# Fitting a minibinder to a CENP-V/GFA domain protein

How can a small protein cover exposed hydrophobic side chains while accommodating the charged and polar groups around them? That is the problem at this site on a CENP-V/GFA domain-containing protein from Sordariales. Every structure and outcome here is computed, with no binding measurement behind it.

Target sequence: MSNSPPTLTEKPKAYTFSCHCARIRFSIRIDPSAAKPSKCNCSICLKSGRISIPANKDEDFTLLSPSSMDEVPKHQFGQNRQNHCFCRVCGVFCFAYGRVEIQGKGVDLFSFNALTLEPGQDWDLRGLKLEYWDGRRDAFAEGPKEEPGEGGVW

Starting minibinder, 91 residues: GFDYERFEKDEEYREYMTEKLTEYYREAKKKNLKISLKDAIDIALIAGALFAKDGESYLFYNLKSFRLIRAKNEKELYLAIMNFLKRYYNQ

Each variant is made from the running best, initially the starting design. Target residues are marked as such; all others belong to the binder.

## Y4R + A49I + K72Q + E76Y

What happens to binding in this variant?

Result: It likely goes down. Loop residue K72 trades its salt bridge with target D138 for hydrogen bonds, and position 4 in helix 1 largely releases target Q103. Either could matter, but neither is isolated.

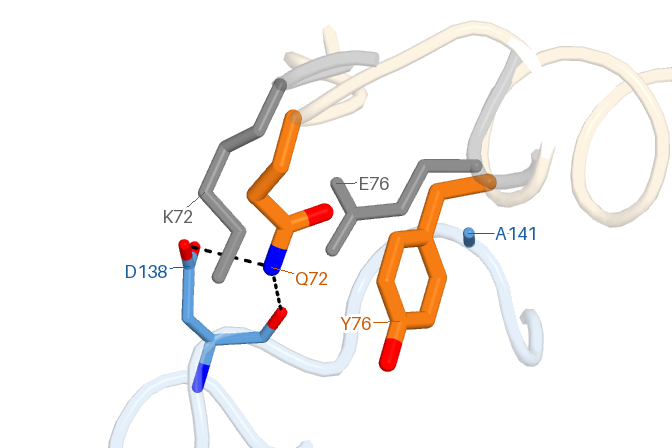
K72Q + E76Y near target D138 and A141, with old side chains gray, new ones orange and target residues blue. Throughout, dashed lines are the polar contacts of just the one model drawn; some don't hold up in repeat predictions, and the text doesn't count them.

## L68Y

Will the target be bound less tightly after L68Y?

Result: Yes, less tightly, by prediction. Both side chains rest against target L109 from strand 3. The K72 salt bridge to target D138 disappears, which may outweigh new contacts with target E131 and W133.

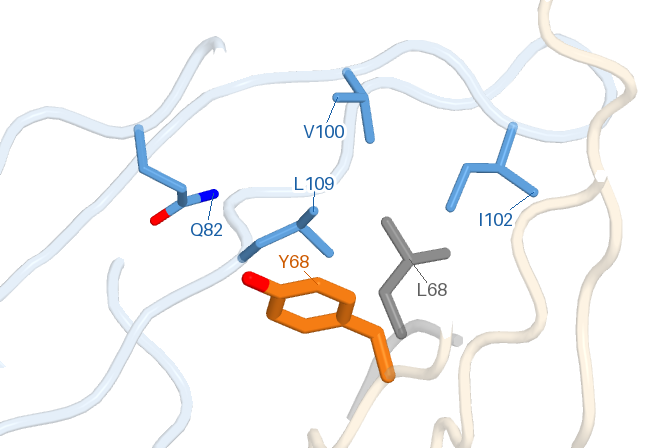
L68Y among target Q82, V100, I102 and L109.

## A52V

What is the verdict on A52V: tighter, looser or the same?

Result: Looser, as modelled. Alanine and valine in strand 1 both contact target I102, so the contacts leave the decline unexplained.

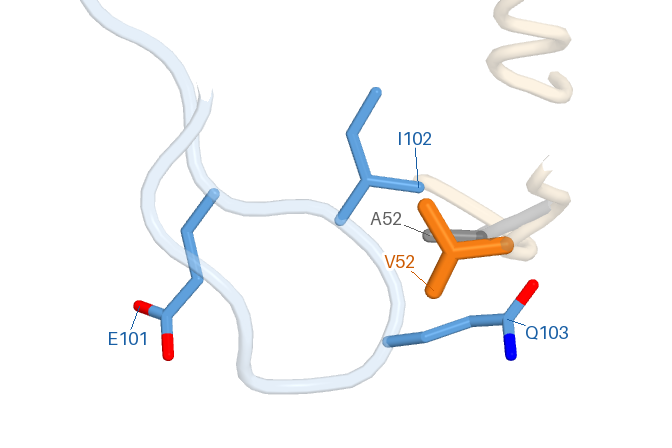
A52V beside target E101, I102 and Q103.

## L45N + F60M + L63E + L68Y

Does this combination damage the interface?

Result: No, it likely benefits binding, and all four mutations enter the running best. In helix 3, N45 hydrogen-bonds to target Q103, which leucine only grazes. Loop position 63, previously unengaged, forms a salt bridge with target K105. M60 makes no lasting target contact and L68Y alone is unfavorable, so the new polar pairs are plausible, unproven causes.

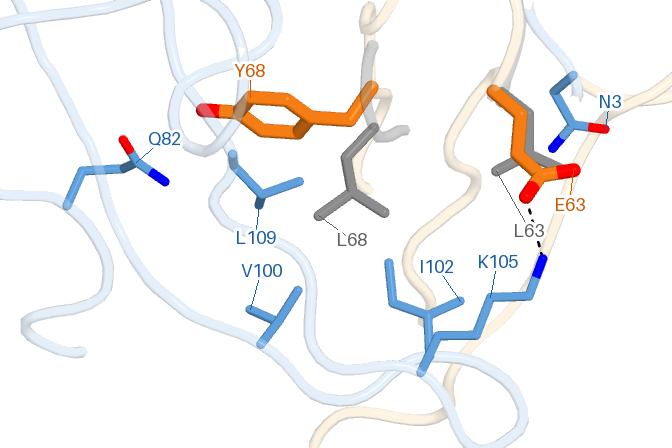
L68Y + L63E with target N3, Q82, V100, I102, K105 and L109.

## Y4Q + A49E + E63D + F66I

How does binding respond to these mutations?

Result: It likely falls sharply, and no reliable bound arrangement emerges. In the running best, Y4 and E63 hold target K105, while F66 covers target P54, A55 and N56. Smaller replacements may not reach these partners.

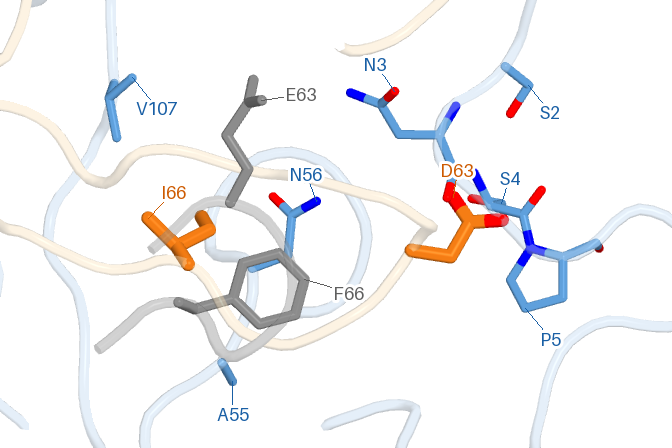
F66I + E63D, overlaid on the earlier pose, with target S2, N3, S4, P5, A55, N56 and V107.

## E8W + L50V + R67K + N83H

Is the target held less tightly by this variant?

Result: Yes, predicted binding weakens. W8 gives up the salt bridge to target K105, and V50 also loses that lysine. In helix 4, H83 merely packs where asparagine hydrogen-bonds to the backbone of target A141 and E142. Hydrogen bonds to target Q103 vanish too, suggesting a cumulative cost.

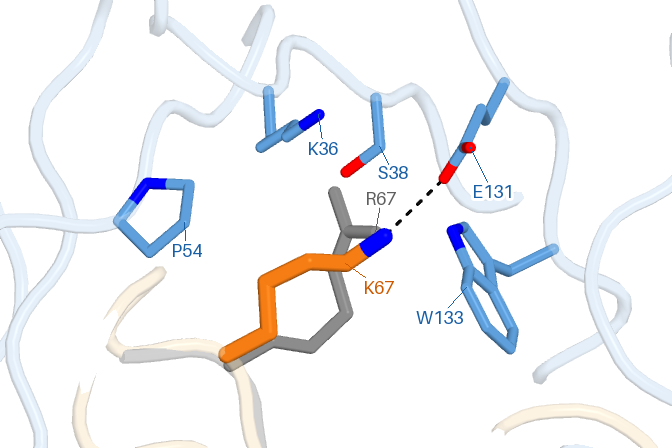
R67K with target K36, S38, P54, E131 and W133.

## R14E + F51H + R67E + E76M

Is binding tighter, looser or the same with this set?

Result: Far looser, by prediction, with no trustworthy placement of the binder. Beforehand, F51 makes a backbone hydrogen bond to target Q103, R67 pairs with target E131, and E76 touches target A141. Without new contacts to compare, the cause stays open.

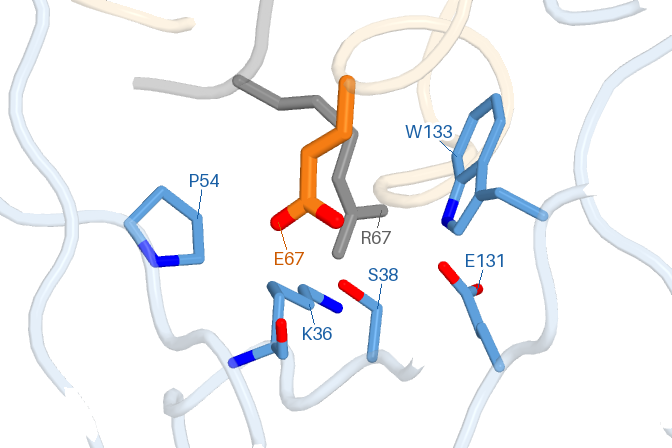
R67E, overlaid on the earlier pose, with target K36, S38, P54, E131 and W133.

## E8L

Does E8L harm the interface?

Result: No, binding likely holds, though the mutation is not kept. Helix 1 loses its salt bridge to target K105, perhaps affordably because Y4 and E63 still engage that lysine.

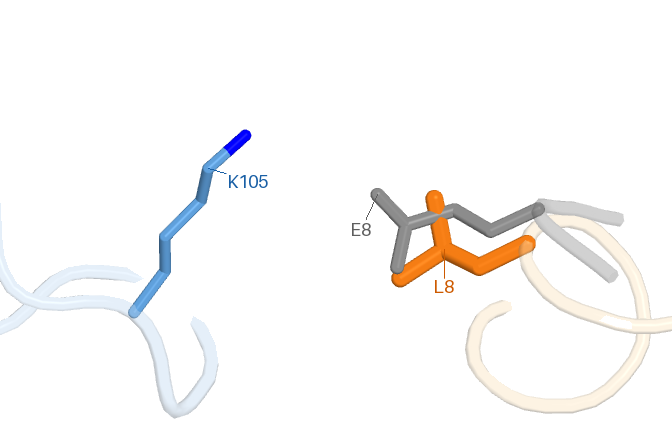
E8L near target K105.

## D54A

What happens to binding with D54A?

Result: It likely stays put, and D54 remains. Neither side chain at this strand 1 position contacts the target consistently here, so there seems little to lose.

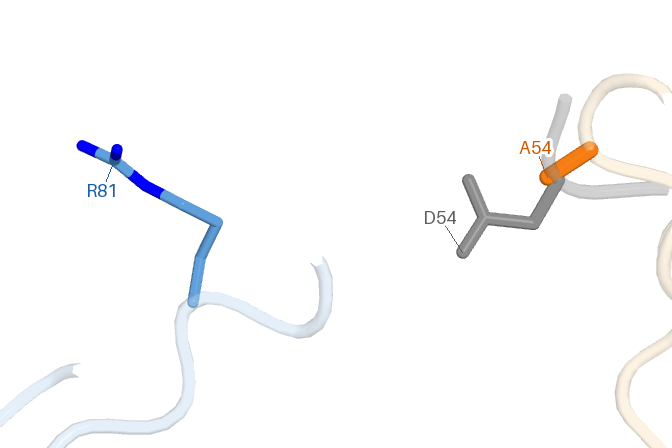
D54A near target R81.

## K72Y

Will K72Y loosen the hold on the target?

Result: No, it is predicted to be about equally tight, and K72 stays. Lysine only brushes target D138 in the running best, so tyrosine packs there without sacrificing a salt bridge.

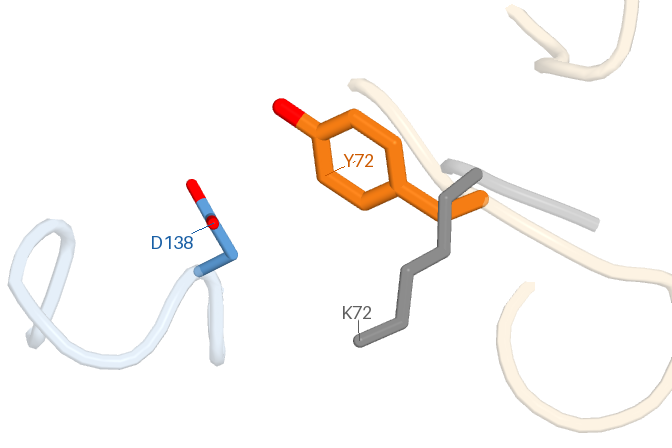
K72Y beside target D138.

## E5K + S65T + F66Y + Y68L

Which verdict fits this variant: tighter, looser or the same?

Result: About the same, as computed, so nothing carries forward. Y66 keeps the phenylalanine's contacts with target P54, A55 and N56, suggesting that either ring serves. L68, like tyrosine, lies against target L109.

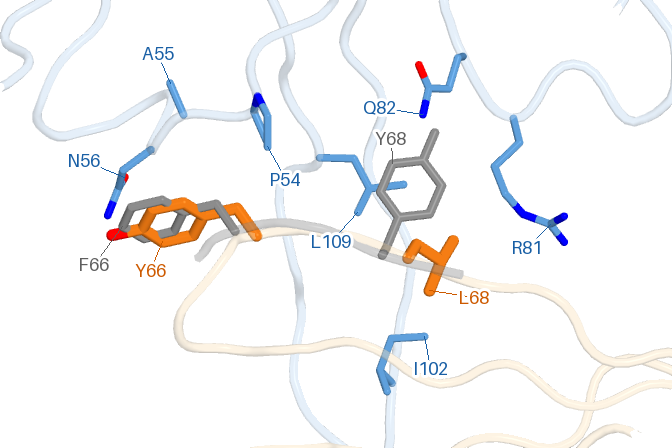
F66Y + Y68L with target P54, A55, N56, R81, Q82, I102 and L109.

## S65A + R70S + L79M + A80L

Can you tell whether these mutations damage the interface?

Result: Binding likely suffers greatly. In helix 4, M79 keeps the leucine's contact with target A141 but loses target E142, while position 80 still meets target A141. F66 leaves target P54 and R67 leaves target W133, possibly reflecting a shifted fit.

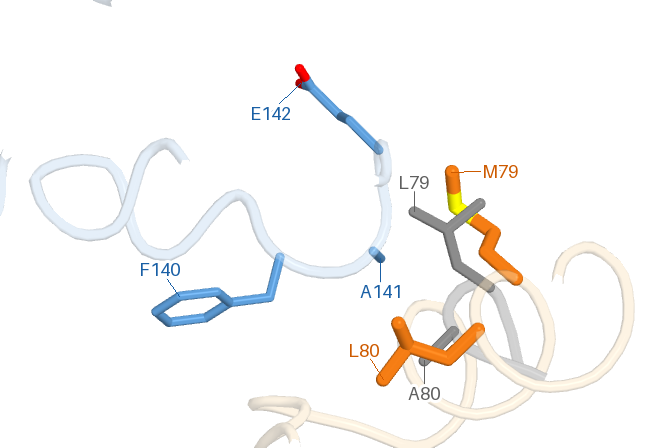
L79M + A80L with target F140, A141 and E142.

## L59Y

Where does binding go after L59Y?

Result: It likely stays level, and L59 is retained. This strand 2 leucine contacts target V100, I102 and L109, whereas tyrosine only skims target I102. Y68 picks up target V100 and I102, which may compensate.

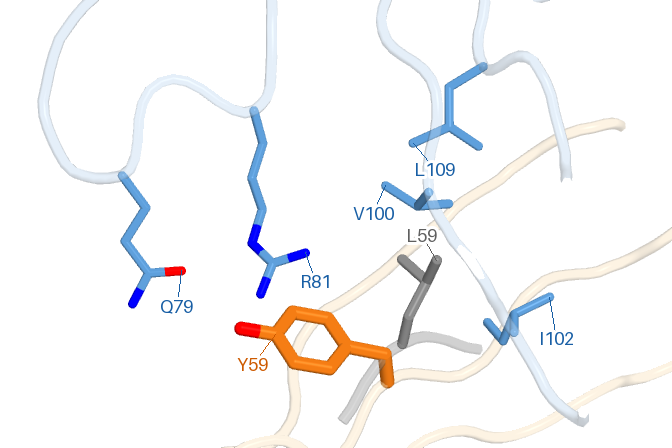
L59Y with target Q79, R81, V100, I102 and L109.

## F66S

Is the target bound less tightly after F66S?

Result: Yes, far less tightly, by prediction. Phenylalanine in strand 3 covers target P54, A55 and N56; small, polar serine scarcely reaches the patch. L50 and L59 also lose target I102, suggesting that the ring helps seat the wider interface.

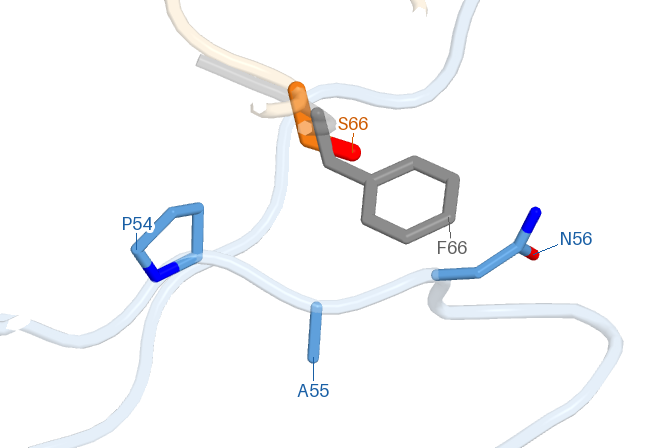
F66S beside target P54, A55 and N56.

## A80L

Does A80L make binding tighter, looser or no different?

Result: About the same in the model, so A80 stays. Alanine packs against target A141, while leucine lightly touches target F140 and A141. A80L alone therefore does not account for the large predicted loss with S65A + R70S + L79M + A80L.

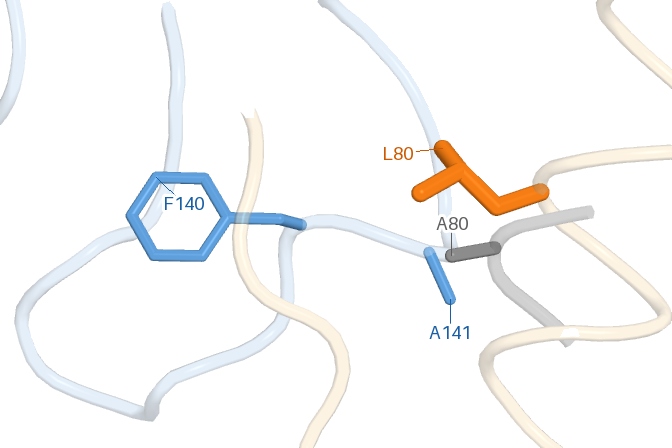
A80L near target F140 and A141.

## Y4L + S65G + K72M + E76M

Would this set of mutations impair the interface?

Result: Yes, binding likely suffers badly, and the complex cannot be modelled with confidence. Leucine lacks the hydroxyl that lets Y4 hydrogen-bond to target K105, and glycine may loosen the loop at position 65, but both explanations are conjecture.

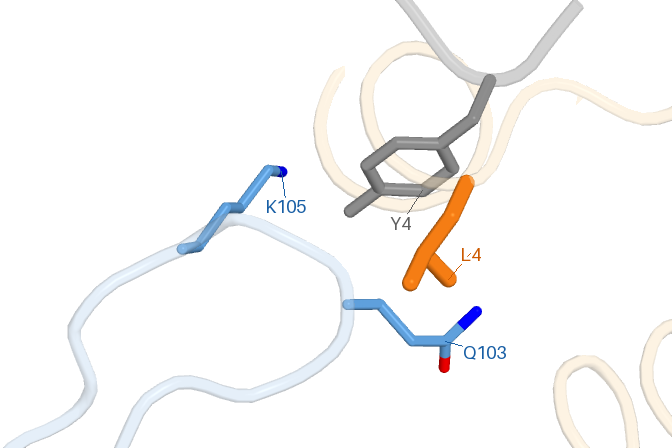
Y4L near target Q103 and K105.

## R67E

What happens to binding in the R67E variant?

Result: It likely goes up, making this the running best. Arginine in strand 3 hydrogen-bonds to the backbone of target K36, pairs with target E131 and rests on target W133. Glutamate instead packs against target K36, with its charge close to the like charge of target E131. Attraction to that lysine and the restored K72 salt bridge to target D138 may help, though the contacts do not fully explain the gain. The earlier group containing R67E is thus a poor guide to its effect alone.

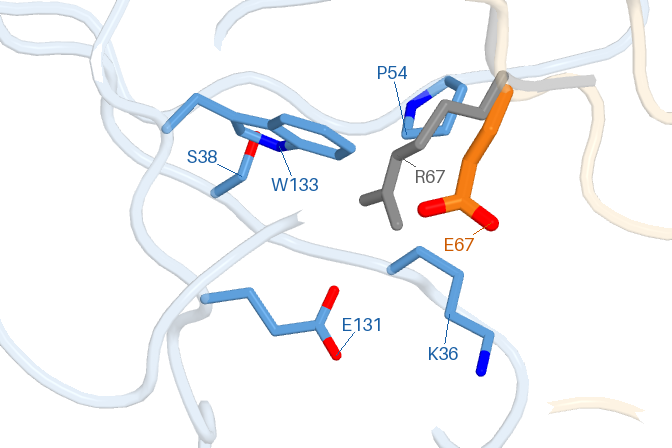
R67E with target K36, S38, P54, E131 and W133.

## What this target wants

The overall best design carries L45N + F60M + L63E + R67E + L68Y. It is predicted to bind far better than the start, with a confidently modelled interface.

Final sequence: GFDYERFEKDEEYREYMTEKLTEYYREAKKKNLKISLKDAIDIANIAGALFAKDGESYLMYNEKSFEYIRAKNEKELYLAIMNFLKRYYNQ

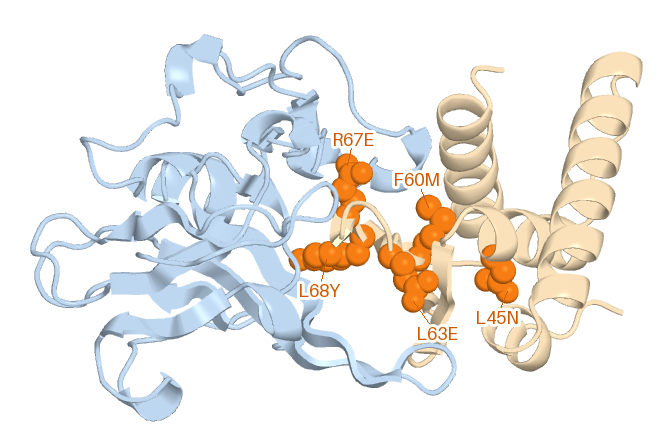
The final complex, with the target pale blue, the binder pale orange and side chains that differ from the start as orange spheres.

The predictions favor a hydrophobic center, with L50, A52, L59 and Y61 gathered around target I102 and an aromatic ring at position 66 over target P54, A55 and N56. Beyond it, I69 covers target W133 and F140, and L79 lies against target A141 and E142.

Around that center, they favor matched polar partners: N45 and a backbone hydrogen bond at F51 for target Q103, Y4 and E63 for target K105, and N83 for the backbone of target A141 and E142. Support for these comes from grouped mutations, whereas glutamate at position 67, beside target K36, is favored on its own.

Positions 8, 54, 59, 72 and 80 tolerate the single mutations tried. The predictions argue against valine at 52, tyrosine at 68 without its accompanying mutations and, most strongly among single changes, replacing the ring at 66 with serine.